Design review of a minibinder against a VRR-NUC domain-containing protein

The binder covered a mostly helical surface on a VRR-NUC domain-containing protein from Gammaproteobacteria. A stretch near the target's N-terminus, mixing aromatic, small and charged side chains, formed most of this surface, and helical segments from later in the chain completed it.

Target sequence: MNASEHAEQVALFKWAEFAVGRWPVLDLLYAIPNGGLRPARERTDKCGRRVRFSVEAQKLRAEGVKSGVPDICLPVASGPFHGLYIELKTRTGRPSDAQRRWVAALSRQGYRAEICHGWAQARTVIEDYLGPAETVDPDHRPPVQPVAYPAPRPERLCSCEAERLPS

Starting design, 84 residues: MSEEEKQRWLIVVEIILDFGPPPKEYLKKQGFSEEELERLDKIFEKLKEAKEILEKGDYEEFQKVFEEAIKEHKEEIIKKRKNQ

Here is the predicted structure of the unmutated complex.
């Protein structure tokens, strides 16, 4: 992530921290770290050509980190969607082919997946996804929020799935 | 701090100020007391102060005041949620 994309993501999450007052589920908005840039080492292949590699990048891939995954997830169901993913670009940034494939794949799985240019566009997408804040006409529409936290299973708690409950 | 970065932060702060706190009737329905509402009002005044500090170009003080205000606001909301 370049410095301008970093600044956009920081701005979005700062807004989101404030907006928890109107949509408490925004506390579940989180960033998905991708591999990022890592120091590279060089070696010479059999043909004498210089080849770069990164030990840190190889470790992260072995741990399941994947190129092109959207930067941001809101794991809150809303309407027909299971959750929201956002790939955040600068105003002039363009998504990679891997990013486009991830957005398409997530959409096929019932998620809303968006490429947003700038934090303000991402904010608008999040607001549209969550719908009106419950502050405008409570008598006209009862407040209903998706509960994104899974309940423990009745017999026992599986440590891999419910080790932590956000609260 | 570049002028582009300053303008980005000004837009963030302005959107938050225009967004405003939730209406007091909504917060009372969610169980907020008058004392809790007063604390939220004071946090919002800190956000207004942060905007003025940023306009004067004191980026370090802006970040300190702004980050504190956002954190306090979130803590007030989380505290209410835990008391349900």
């Amino acid at each position: 992530m370049n410095a301008s994309e970093h600044a956009e993501q920081v701005a979005l999450f700062k807004w989101a921290e404030f907006a928890v007052g109107r949509w408490p589920v925004l506390d579940l908005l989180y960033a998905i770290p991708n591999g990022g840039l890592r120091p590279a080492r060089e070696r010479t292949d059999k043909c004498g050509r210089r080849v770069r590699f990164s030990v840190e990048a190889q470790k992260l891939r072995a741990e399941g980190v994947k190129s092109g995954v959207p930067d941001i997830c809101l794991p809150v169901a809303s309407g027909p969607f299971h959750g929201l993913y956002i790939e955040l670009k600068t105003r002039t940034g363009r998504p990679s082919d891997a990013q486009r494939r991830w957005v398409a794949a997530l959409s096929r799985q019932g998620y809303r997946a968006e490429i947003c240019h700038g934090w303000a566009q991402a904010r608008t997408v999040i607001e549209d996804y969550l719908g009106p804040a419950e502050t405008v006409d409570p008598d006209h529409r009862p407040p209903v929020q998706p509960v994104a936290y899974p309940a423990p299973r009745p017999e026992r708690l599986c440590s891999c799935e419910a080790e932590r409950l956000p609260s | 701090m570049s002028e582009e970065e300053k303008q980005r932060w000004l837009i963030v702060v302005e959107i938050i100020l225009d967004f405003g706190p939730p209406p007091k009737e909504y917060l009372k329905k969610q169980g907020f007391s008058e004392e809790e509402l007063e604390r939220l009002d004071k946090i919002f005044e800190k956000l207004k102060e942060a905007k003025e500090i940023l306009e004067k170009g004191d980026y370090e003080e802006f970040q300190k005041v702004f980050e504190e205000a956002i954190k306090e606001h979130k803590e007030e909301i989380i505290k209410k949620r835990k008391n349900q």

Every structure here, and every gain, loss or tie, was estimated by computation rather than measured. The binder's first helix supplied most of the starting contacts, with the rest coming from its second and third. Each candidate was made from the current lead and compared with it, beginning with the starting design. Residues belong to the binder unless assigned to the target.

1. As I read it, asparagine in place of Phe19 was a predicted gain for binding. On the first helix, the phenylalanine had rested against target Phe18, Ala19, Arg22 and Trp23. Asparagine kept only the backbone hydrogen bond to that arginine. Elsewhere, Arg8 reached target Ala11 and His73 bonded to the backbone of target Glu17, while Phe44 left target Phe18 and Lys74 lost its salt bridge to target Asp27. The smaller residue may have let the binder settle differently. This candidate became the current lead.

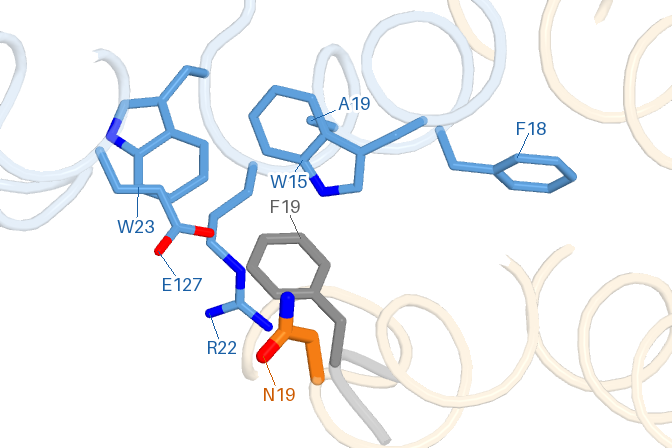
Asparagine (orange) in place of Phe19 (gray), with target residues in blue, including Phe18, Ala19, Arg22 and Trp23. These views use one predicted model apiece and draw its polar contacts as dashes; a bond that most other predictions lack is treated as absent in the text.

2. With phenylalanine in place of His73, the binder was predicted to hold the target more loosely than the current lead did. This third-helix histidine had touched target Phe18 and hydrogen-bonded to the backbone of target Glu17. The new ring met target Phe18 and Gly21 but had no polar group for that bond, a plausible reason for the loss. Ile77 also left target Val20, and the edit was dropped.

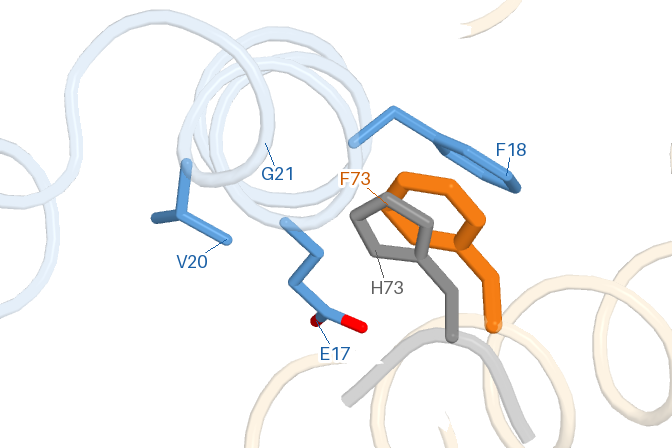
Phenylalanine in place of His73, beside target Glu17, Phe18, Val20 and Gly21.

3. Predicted binding with leucine in place of Trp9 was severely impaired. The tryptophan had stretched from the first helix across target Val10, Ala11 and Lys14, and the edited binder could not be placed reliably. Leucine probably lacked the breadth to cover that patch as an indole ring did. Trp9 stayed.

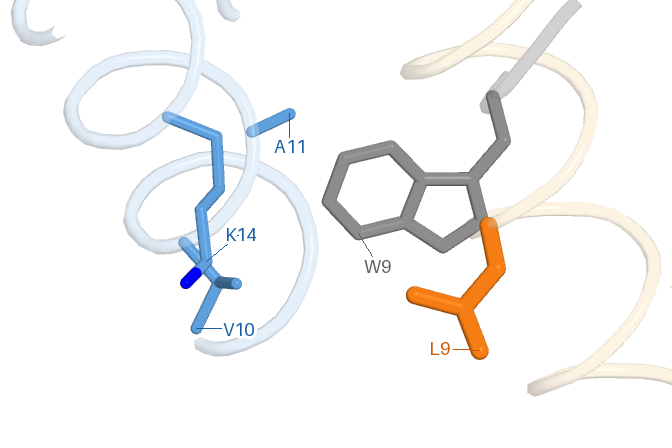
Leucine in place of Trp9, with target Val10, Ala11 and Lys14.

4. The way I saw it, tyrosine in place of Leu47 was a large loss for predicted binding. The leucine had leaned from the second helix onto target Phe18. A bulkier ring with a hydroxyl may have crowded that spot, although no dependable bound structure emerged to show it. The edit was set aside.

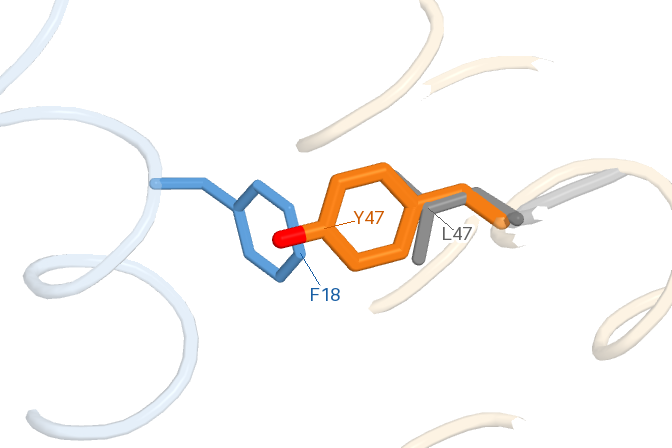
Tyrosine in place of Leu47, laid onto the earlier design's pose near target Phe18.

5. After it received glutamate in place of Arg8 and glycine in place of Pro23, the binder was expected to hold on far more loosely than the current lead. Arg8 had lain against target Ala7 and Ala11 and formed a salt bridge with target Glu8, while Pro23 had only grazed target Arg22. The candidate's position on the target was uncertain. Charge repulsion and a more flexible first helix were both possible causes, which the pair could not separate. Neither edit was kept.

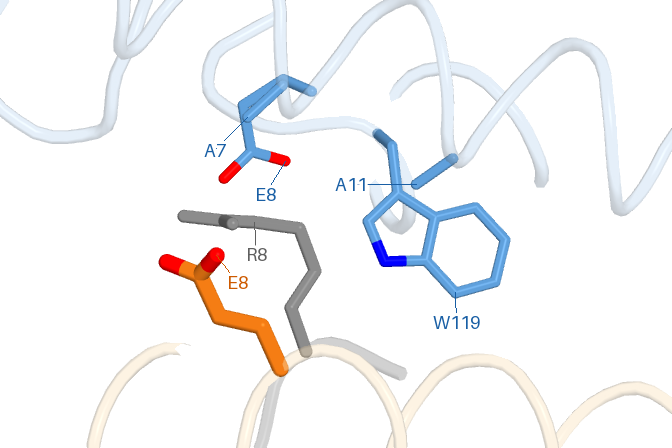
Glutamate in place of Arg8, laid onto the earlier design's pose by target Ala7, Glu8, Ala11 and Trp119.

6. Modelled binding with alanine in place of Arg8 was impaired. No trustworthy complex was obtained, but a methyl group could neither pair with target Glu8 nor match the arginine's reach along target Ala7 and Ala11. This suggested that losing the arginine was costly even without a reversal of charge. Arg8 was retained.

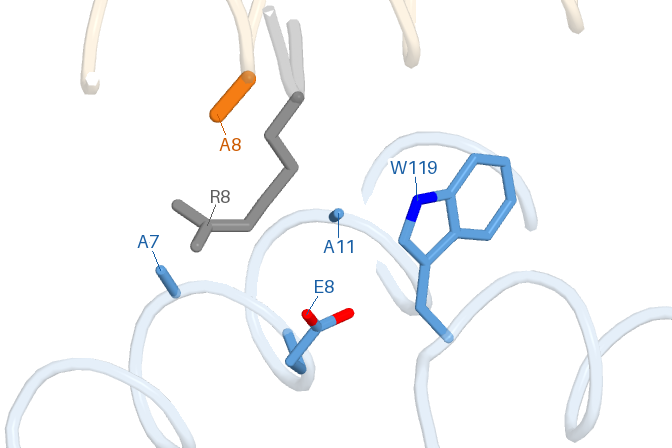
Alanine in place of Arg8, with target Ala7, Glu8, Ala11 and Trp119.

7. To my eye, leucine in place of Ile15 was a large computed loss for binding. The first-helix isoleucine had fitted against target Trp119 and Arg123, whereas the candidate had no convincing placement. The two side chains share a size and differ in where they branch, so I inferred that shape mattered here beyond hydrophobicity. Ile15 stayed.

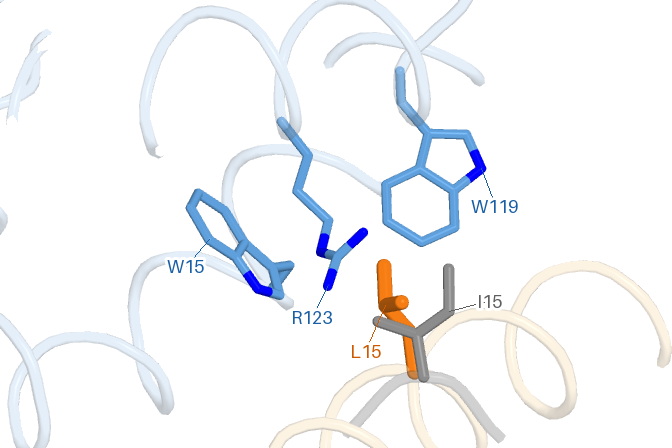
Leucine in place of Ile15, with target Trp15, Trp119 and Arg123.

8. With serine in place of Ile11 and leucine in place of Ile70, the binder was predicted to grip the target far more tightly than the current lead did. Position 11, on the first helix, only brushed target Trp119 before and after. Position 70, on the third, remained against target Lys14, Glu17 and Phe18. Phe66 gained contact with target Phe18 and Ile77 left target Val20, shifts that hardly explained so large a gain. Serine may have suited the interface's edge, and leucine generally favors helices, but neither edit was tested alone. Both passed into the current lead.

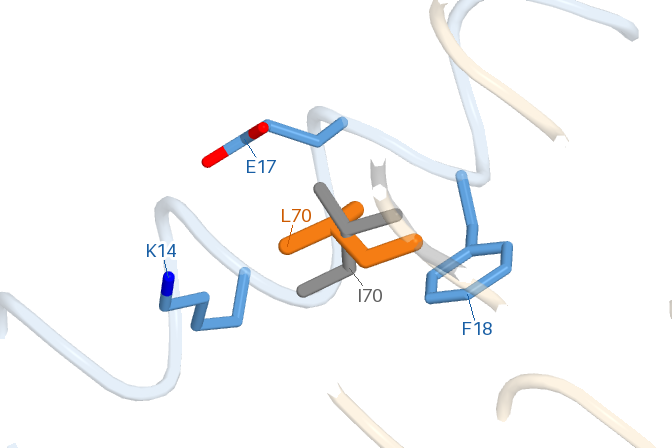
Leucine in place of Ile70, with target Lys14, Glu17 and Phe18.

9. Computed binding with arginine in place of Gln30 and leucine in place of Ile77 was preserved. Gln30, on the first helix, had no lasting partner, and arginine merely skimmed target Pro24, Pro138 and Asp139. On the third helix, position 77 traded target Gly21 for target Val20, while elsewhere Pro22 lost contact with target Arg22. These peripheral changes may have been minor or may have cancelled. Neither edit went forward.

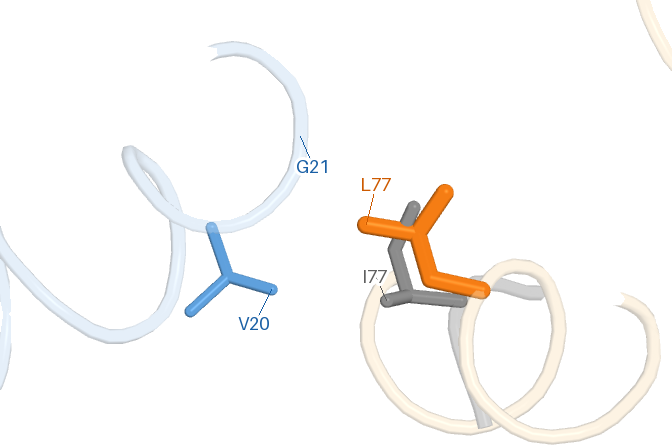
Leucine in place of Ile77, near target Val20 and Gly21.

10. As I judged it, tyrosine in place of His73 was a non-event for predicted binding. In the current lead, the histidine lay against target Phe18 without its earlier bond to target Glu17. Tyrosine kept the contact with target Phe18 and added a hydrogen bond to that residue's backbone, perhaps only repaying the cost of displacing water. His73 remained.

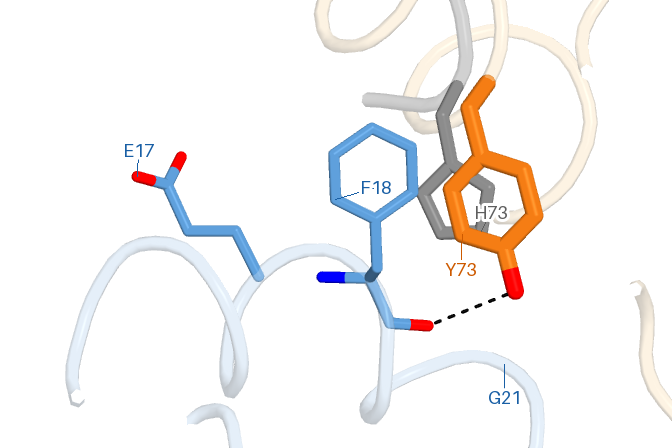
Tyrosine in place of His73, with target Glu17, Phe18 and Gly21.

11. After it took glutamate in place of Gln30, the binder was expected to hold on about as tightly as the current lead. Neither side chain engaged the target consistently, which probably explained why the added charge mattered so little. Elsewhere, Arg81 exchanged a salt bridge with target Asp27 for a hydrogen bond to the backbone of target Gly21. The edit was not adopted.

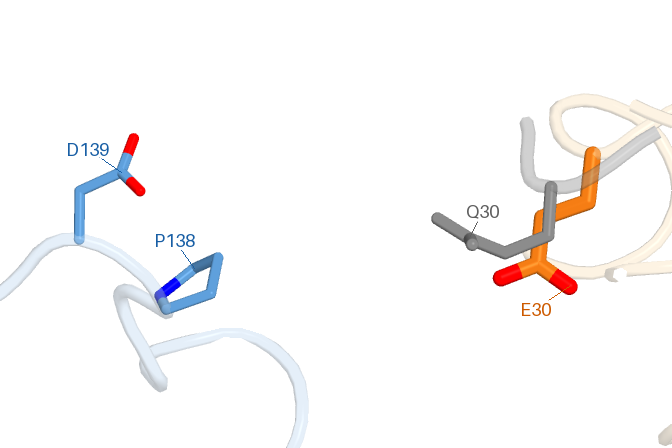
Glutamate in place of Gln30, with target Pro138 and Asp139.

12. Predicted binding with lysine in place of Ser11 and phenylalanine in place of Ala69 was badly impaired. Ser11 had made glancing contact with target Trp119, as had third-helix Ala69 with target Phe18. Both edits added bulk where there may have been little room, but without a reliable complex or separate tests, the blame could not be assigned. Both were discarded.

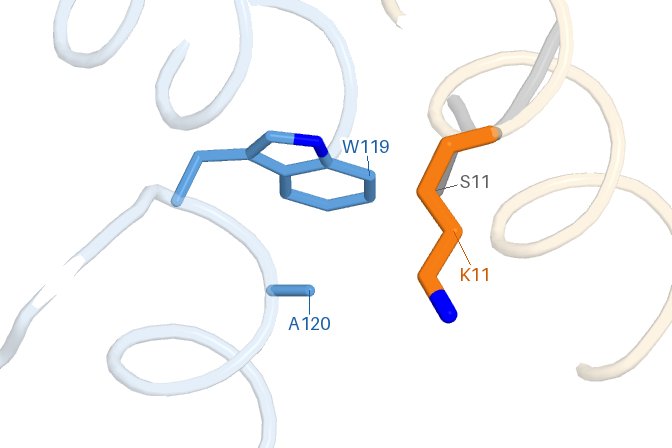
Lysine in place of Ser11, laid onto the earlier design's pose near target Trp119 and Ala120.

13. In my reading, valine in place of Arg8 with lysine in place of Leu47 was a large predicted loss for binding. Valine still touched target Glu8 but gave up the salt bridge and the contacts with target Ala7 and Ala11. Lysine stayed against target Phe18, bringing a charge near a hydrophobic ring. Phe66 left target Lys14 and Phe18, and Leu70 left target Glu17. New hydrogen bonds from Glu4 to target Ser4 and from Ser11 to target Trp119 evidently did not compensate, nor did the return of Phe44 to target Phe18. Either edit could have been responsible, and neither was kept.

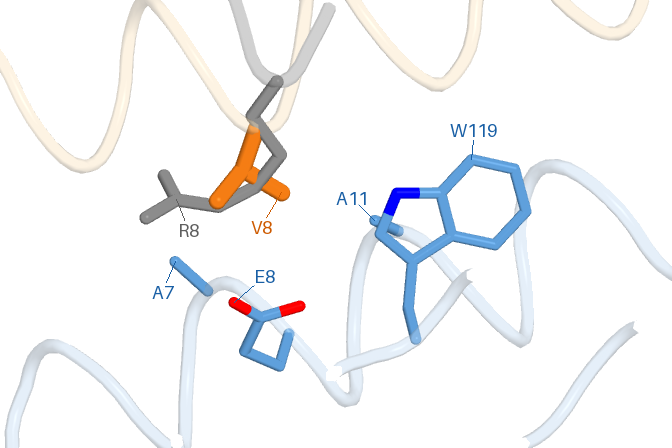
Valine in place of Arg8, with target Ala7, Glu8, Ala11 and Trp119.

14. With phenylalanine in place of His73, this time alongside Ser11 and Leu70, the binder was predicted to hold on about as tightly as the current lead. The ring kept target Phe18 and added target Gly21, while Leu70 slipped off target Lys14. Unlike in candidate 2, the histidine had no hydrogen bond to surrender, which may be why the same edit fared differently. The current lead stood.

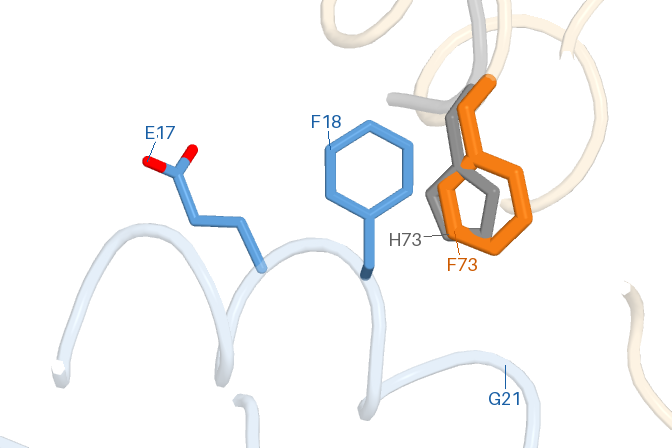
Phenylalanine in place of His73, with target Glu17, Phe18 and Gly21.

15. Modelled binding with methionine in place of Pro23 was improved. Where proline had scarcely reached target Arg22, the longer, flexible side chain lay across target Gly21 and Arg22. Tyr26 also gained contact with target Arg22 and Pro24. The backbone hydrogen bonds from Asn19, Gly20 and Pro21 to that arginine disappeared, and the Asn19 side chain bonded to it instead. Closer packing seemingly outweighed the lost bonds, and this candidate became the current lead.

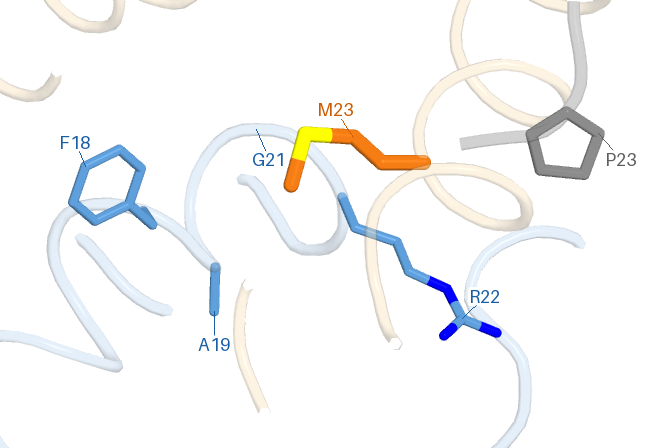
Methionine in place of Pro23, with the old binder laid onto the new pose near target Phe18, Ala19, Gly21 and Arg22.

16. The way I saw it, phenylalanine in place of Tyr26 made no real difference to predicted binding. Both rings sat against target Arg22, Pro24 and Ala133, suggesting that the hydroxyl contributed little at this first-helix position. Tyr26 was left in place.

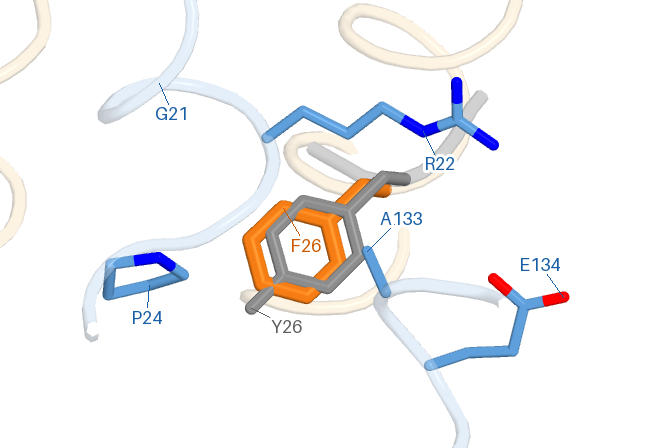
Phenylalanine in place of Tyr26, with target residues including Arg22, Pro24 and Ala133.

17. After it received valine in place of Phe66, the binder was computed to hold the target about as firmly as the current lead did. The smaller side chain still reached target Phe18 from the third helix, and Trp9 picked up target Ala11. A modest hydrophobic group appeared sufficient here, but the edit was not carried forward.

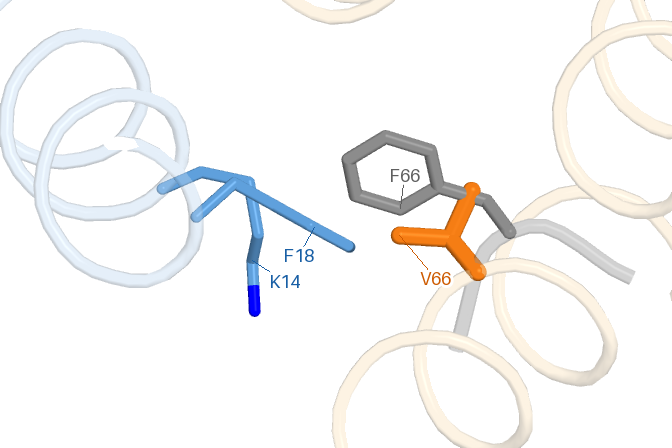
Valine in place of Phe66, with target Lys14 and Phe18.

18. Predicted binding with glutamine in place of Arg8 was greatly impaired. The arginine had spanned target Ala7, Glu8, Ala11 and Trp119 and formed a salt bridge with the glutamate. Glutamine retained only target Ala7. In line with the other edits here, this pointed to a need for length and positive charge. Arg8 stayed.

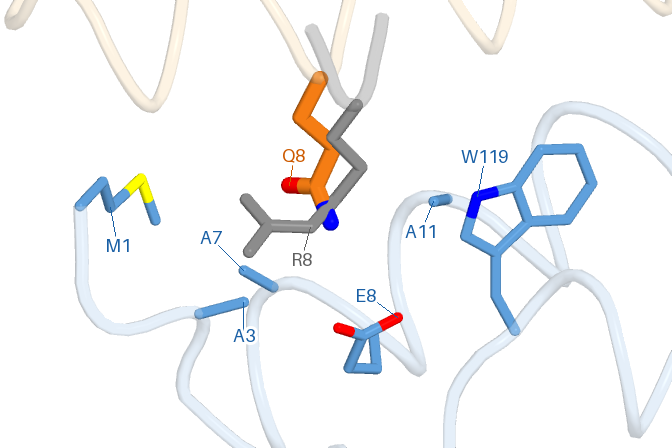
Glutamine in place of Arg8, with target residues including Ala7, Glu8, Ala11 and Trp119.

The best design in the series was candidate 15, which differed from the start by Ser11, Asn19, Met23 and Leu70. It ranked far above the starting design, and its interface was predicted with confidence.

Final sequence: MSEEEKQRWLSVVEIILDNGPPMKEYLKKQGFSEEELERLDKIFEKLKEAKEILEKGDYEEFQKVFEEALKEHKEEIIKKRKNQ

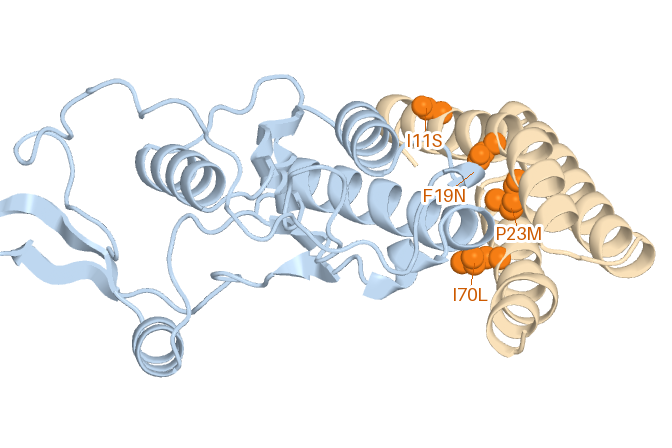
The whole final complex, with the target pale blue, the binder pale orange and the side chains that differ from the start as orange spheres.

Taken together, the predictions favored a binder anchored through its first helix. They called for arginine at position 8 to pair with target Glu8, a broad tryptophan at 9 over target Val10 and Lys14, and isoleucine at 15 against target Trp119 and Arg123. Val12 and Ile16 completed that face but were never varied. Around target Arg22, they preferred asparagine to phenylalanine at 19 and methionine to proline at 23, and accepted either aromatic ring tried at 26. Serine at 11 and leucine at 70 were supported only as a pair.

On the other helices, the predictions favored a largely hydrophobic surround for target Phe18, with leucine at 47 and 70, phenylalanine or valine at 66, and a ring at 73, where histidine was the safer choice when it bonded to the target's backbone. Untested salt bridges ran alongside, from Glu67 to target Lys14 and from Lys74 to target Glu17, while position 30 appeared tolerant of either charge. The predictions argued against replacing Arg8, putting leucine at 9 or 15, or putting tyrosine at 47. Lysine at 47 and added bulk at 11 and 69 also looked risky, though that evidence came only from paired edits.